# Mutating a helical minibinder against a Listeria tRNA methyltransferase

A serine sat at the heart of this site, offering a small polar side chain on a helix beside exposed leucines, valines and free backbone groups. It belonged to the target, tRNA (guanine-N(7)-)-methyltransferase from Listeria monocytogenes serovar 1/2a, and facing it was a 68-residue, three-helix minibinder. All structures and binding outcomes here were computed, with nothing measured at the bench.

Target sequence: MRVKHKPWAKDRLEEFPAIYIKNPEDFKGQWHEVFGNDNPIHIEIGSGKGQFISGMAKANPEINYIGIEMIESVLVSALDKAIEVDVPNLRLVARDAKLLEDCFEKGEIAQIYLNFSDPWPKKRHTKRRLTNPTFLTIYERLLPKAGEIHFKTDNRSLFEYSLVAFSEYNMLLTFVSLDLHNSDYEGNIKTEYEEKFSAKGFPIYRLEAKFDRN

Starting binder: MTPEQKAILARAEKRASKVVEEVREMPPIKEAFKRTYKKAKADYEAHPDDPDALFRFLLYRSLVEMLQ

Each mutation was made on the parent sequence, meaning the best design up to that point. Below, residues numbered up to 68 are the binder's, and higher numbers are the target's.

## 1. Thr36Leu

Predicted affinity decreased with Thr36Leu, in helix 2. The threonine had rested against the target's Ser167, hydrogen bonding to its side chain and backbone. The leucine variant could not be placed reliably, perhaps because the larger side chain did not fit so close to the target's helix.

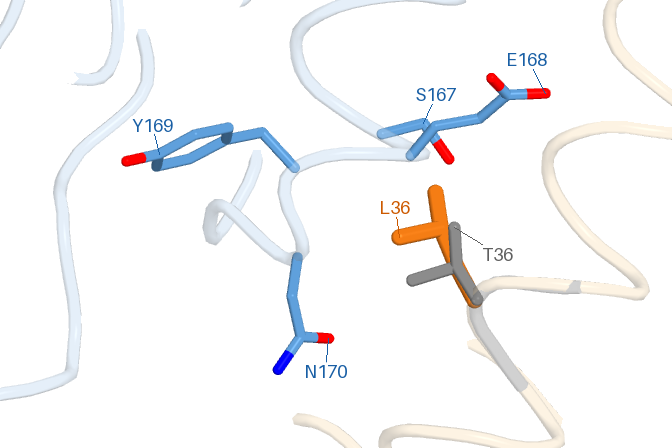
Thr36Leu laid onto the earlier design's pose, with the old side chain gray, the new one orange, and target residues Ser167, Glu168, Tyr169 and Asn170 blue. In every panel, a dashed line is a polar contact in that particular model; a bond that most other predictions lack is treated as absent in the text.

## 2. Glu22Met

Glu22Met, in helix 1, underperformed the parent sequence in silico. Glutamate had lain along the target's Val176 and Ser177 and hydrogen bonded to the Leu178 backbone. Methionine lacks the carboxylate for that bond, which may explain why no convincing binding mode emerged.

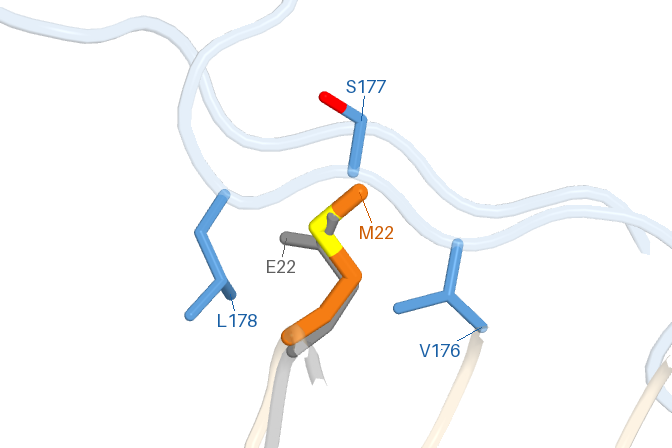
Glu22Met beside target residues Val176, Ser177 and Leu178.

## 3. Arg15Ala

Arg15Ala gave a predicted loss. From helix 1, arginine had reached a target strand and hydrogen bonded to the backbone of Leu173. Alanine has neither that reach nor a side-chain donor, and the modelled complex became uncertain.

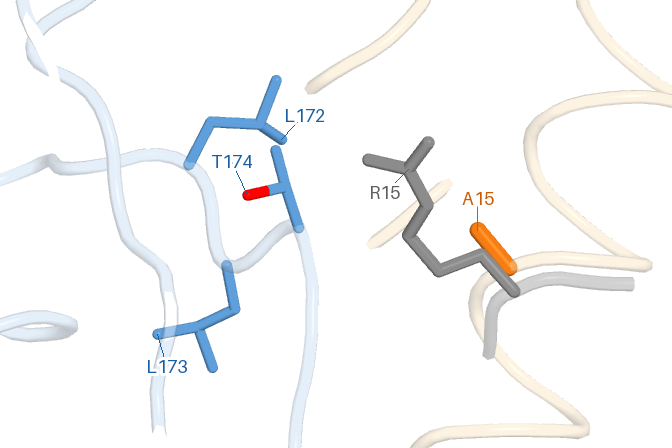
Arg15Ala with target residues Leu172, Leu173 and Thr174.

## 4. Phe33Met

With Phe33Met, predicted affinity fell. The ring on helix 2 had covered the target's Ser167 and Leu173, spanning helix and strand. The variant had no dependable docked arrangement, so I could only infer that flexible methionine filled this space less well.

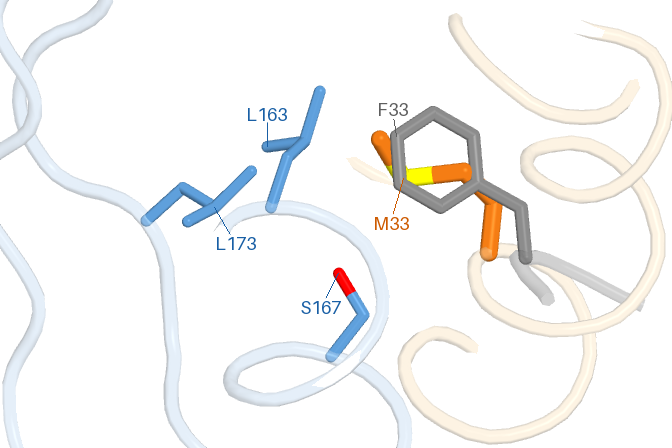
Phe33Met among target residues Leu163, Ser167 and Leu173.

## 5. Thr36Ala

Thr36Ala produced a large predicted gain and became the parent sequence. Alanine gave up the hydrogen bonds to the target's Ser167 but stayed against it, while the backbones of binder Ala36 and Ala40 now bonded to Asn170. Binder Lys39 also met Asn170, and Asp52 formed a salt bridge with Lys145, although Ala32 lost touch with Glu168.

Taken with the leucine result, this suggested that size mattered more than the hydroxyl: a small side chain probably let helix 2 settle closer.

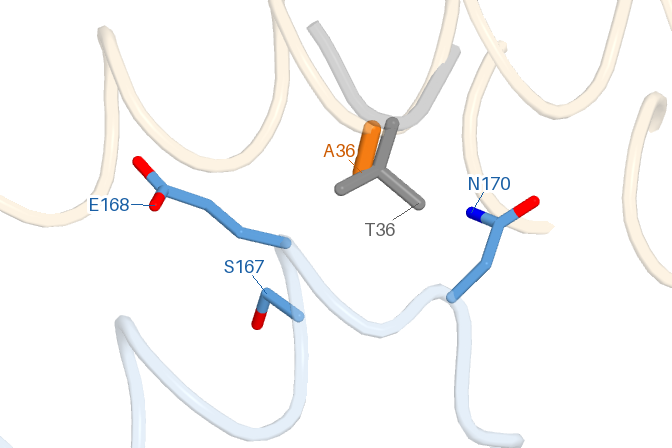
Thr36Ala with target residues Ser167, Glu168 and Asn170.

## 6. Phe55Trp

Phe55Trp, in helix 3, lowered predicted affinity. Tryptophan kept phenylalanine's contact with the target's Leu172 and also reached Arg213. However, binder Arg11 came near that same positive residue, and Arg56 traded its hydrogen bond to the Asp212 backbone for a salt bridge. The bigger ring may have nudged its neighbours into a poorer arrangement.

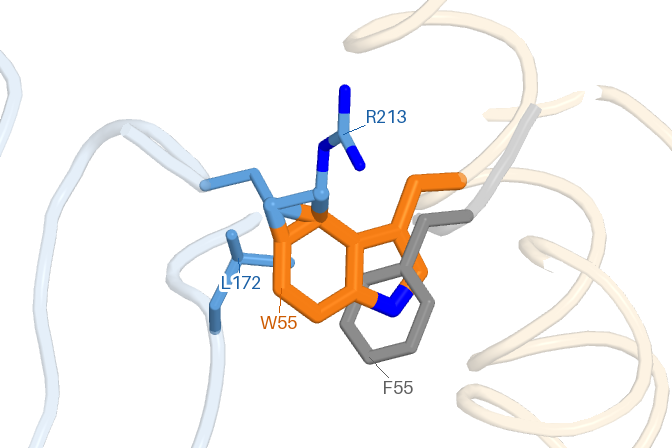
Phe55Trp beside target residues Leu172 and Arg213.

## 7. Tyr60Gln

A predicted loss followed Tyr60Gln. Tyrosine, on helix 3, had leaned on the target's Ser167 and hydrogen bonded to the Met171 backbone, whereas glutamine only grazed Met171. The bonds from Ala36 and Ala40 to Asn170 also disappeared, as did Ala36's contact with Ser167, suggesting that the ring helped seat helix 2.

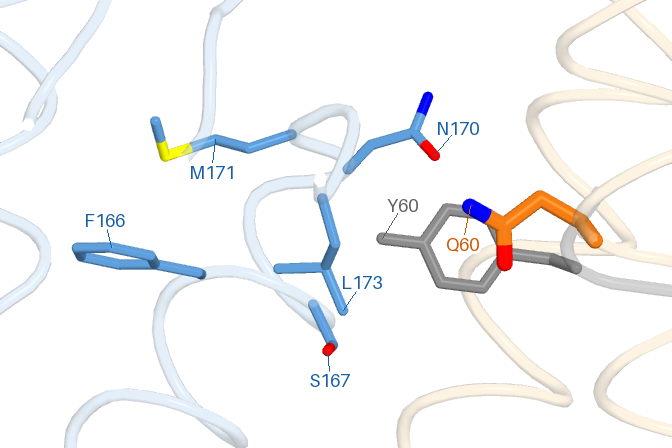
Tyr60Gln with target residues Phe166, Ser167, Asn170, Met171 and Leu173.

## 8. Leu59Phe

Leu59Phe outperformed the parent sequence in silico and was carried forward. Leucine had scarcely reached from helix 3 to the target's Leu172 and Leu173, while phenylalanine lay against both. Better coverage of this hydrophobic strand apparently outweighed the loss of Arg15's hydrogen bond to Leu173.

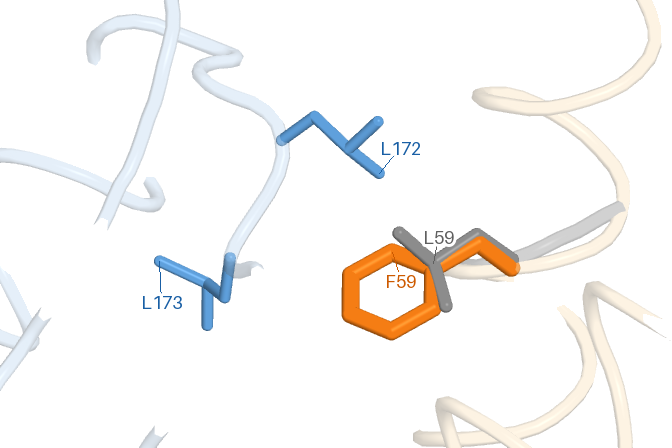
Leu59Phe beside target residues Leu172 and Leu173.

## 9. Glu22Gln

Glu22Gln left predicted affinity about level and was not kept. Glutamine preserved the contacts with the target's Val176 and Ser177 and the bond to the Leu178 backbone. An amide can accept a hydrogen bond too, so the charge seemed dispensable in this background.

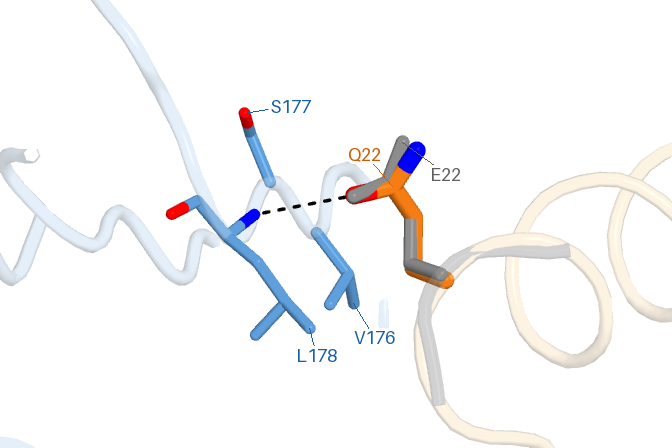
Glu22Gln with target residues Val176, Ser177 and Leu178.

## 10. Ile29Val

Predicted affinity increased with Ile29Val, which joined the parent sequence. Isoleucine had touched the target's Leu163 and Val164. Valine retained only Leu163, but neighbouring binder Pro28 now met Glu160. Trimming the side chain may have let the start of helix 2 fit more snugly against the target's helix.

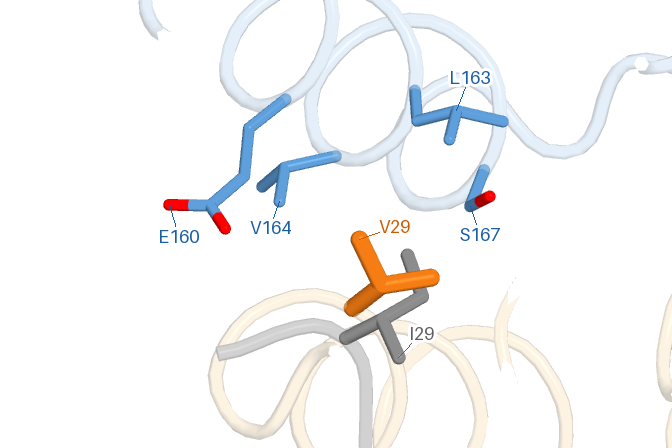
Ile29Val among target residues Glu160, Leu163, Val164 and Ser167.

## 11. Pro27Glu

Pro27Glu made no appreciable difference in silico, so proline stayed. Neither residue made lasting contact with the target from this spot at the start of helix 2. Binder Arg15 no longer sat near the like-charged Lys210, but that brought no evident benefit.

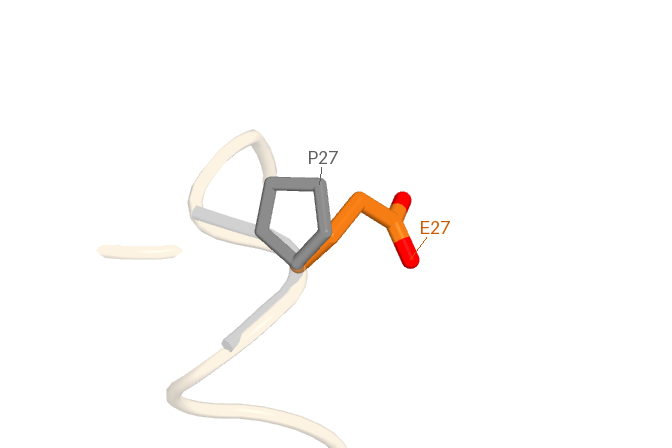
Pro27Glu, with no target residue close enough to be drawn.

## 12. Arg56Tyr

Arg56Tyr caused a large predicted loss. Despite the nearby positive charge of the target's Arg213, this helix 3 arginine had lain against Asn170 and hydrogen bonded to the backbones of Phe211 and Asp212. Tyrosine contacted Leu172 instead, and both the Ala36 bond to Asn170 and the Tyr60 contact with Ser167 vanished. A ring probably could not replace the guanidinium group's hold on the loop backbone.

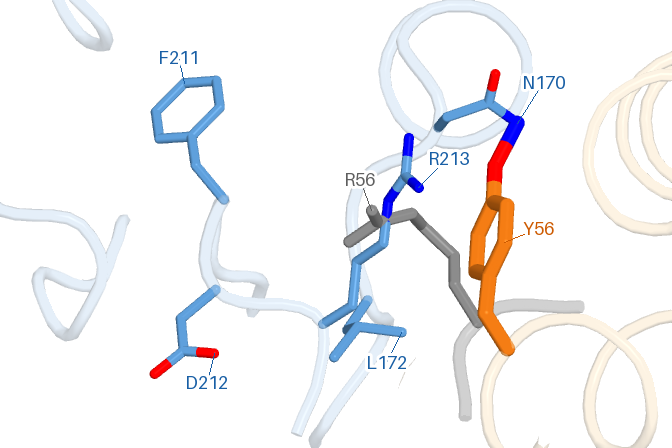
Arg56Tyr with target residues Asn170, Leu172, Phe211, Asp212 and Arg213.

## 13. Phe59Asp

The Phe59Asp design underperformed in silico. In the parent sequence the ring now rested on the target's Leu173, whereas aspartate touched Leu172. Binder Phe55 shifted from Leu172 to Arg213, and Val19 lost Leu173. A short, charged side chain was likely a poor match for these leucines.

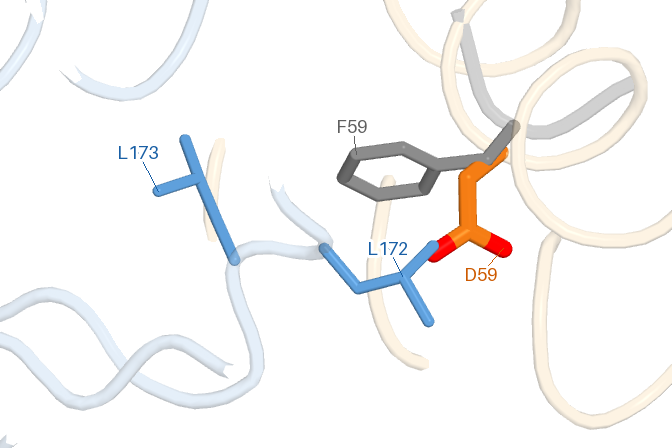
Phe59Asp beside target residues Leu172 and Leu173.

## 14. Arg56Gly

Predicted affinity dropped sharply with Arg56Gly. Glycine merely brushed the target's Arg213, giving up arginine's contact with Asn170 and its bonds to Phe211 and Asp212. A new salt bridge from binder Asp43 to Arg213 did not compensate. Since both tyrosine and glycine fared badly, arginine's hydrogen bonding looked more important than bulk alone.

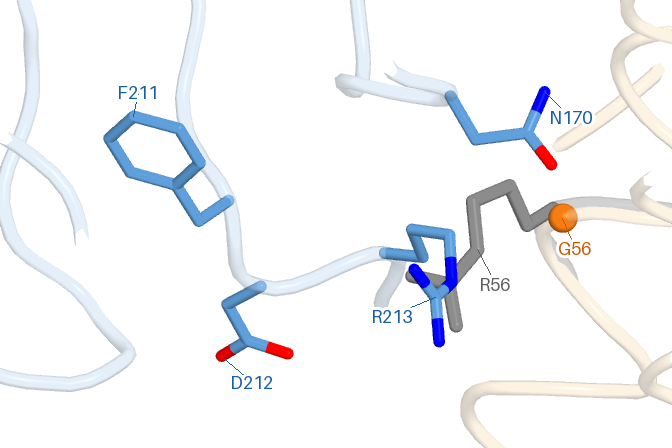
Arg56Gly with target residues Asn170, Phe211, Asp212 and Arg213.

## 15. Glu22Gln

Glu22Gln, now on a parent sequence containing Val29, gave a large predicted loss. Glutamine again preserved the contacts with the target's Val176, Ser177 and Leu178, so the local picture did not explain the result. Farther away, binder Arg56 lost its contact with Asn170 and its bond to Phe211, which may have contributed. The neutral result in design 9 evidently did not transfer to this background.

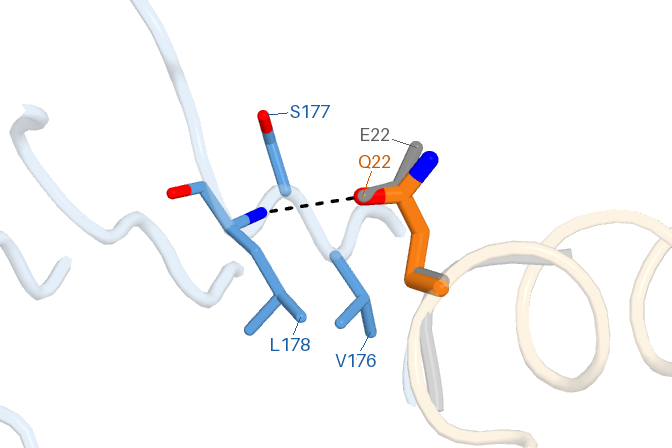
Glu22Gln beside target residues Val176, Ser177 and Leu178.

## The best design and what the target wants

The best design combined Ile29Val/Thr36Ala/Leu59Phe. It far outperformed the starting binder in silico, and its interface was predicted with confidence.

Final binder: MTPEQKAILARAEKRASKVVEEVREMPPVKEAFKRAYKKAKADYEAHPDDPDALFRFLFYRSLVEMLQ

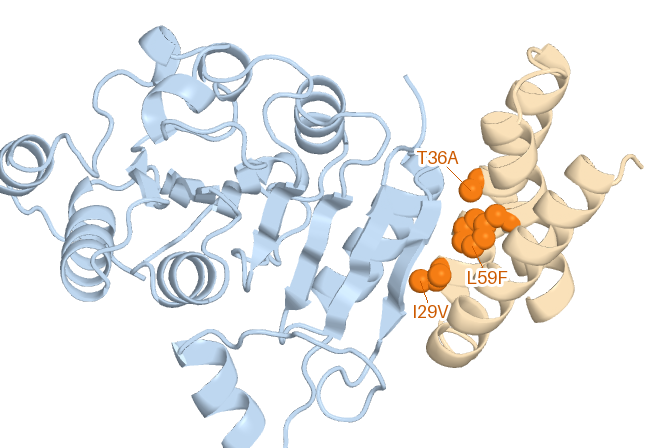
The whole final complex, with the target pale blue, the binder pale orange, and side chains that differ from the start as orange spheres.

Against the target's helix, the predictions favored compact side chains: alanine at binder position 36, by Ser167 and Asn170, and valine at 29, by Leu163. Over the Leu172 and Leu173 strand they favored phenylalanine at 33, 55 and 59. Around that core, the preferred polar residues bonded to target backbone: Glu22 to Leu178, Tyr60 to Met171, and Arg56 to Phe211 and Asp212. Arginine was also preferred to alanine at 15, though in the final complex it lay against Thr174 without its original hydrogen bond.

The predictions argued against extra bulk at 36 or 55, methionine at 33, a negative charge at 59, and replacing the backbone-binding residues at 22, 56 or 60. Even glutamine at 22 was tolerated in only one of the backgrounds tried.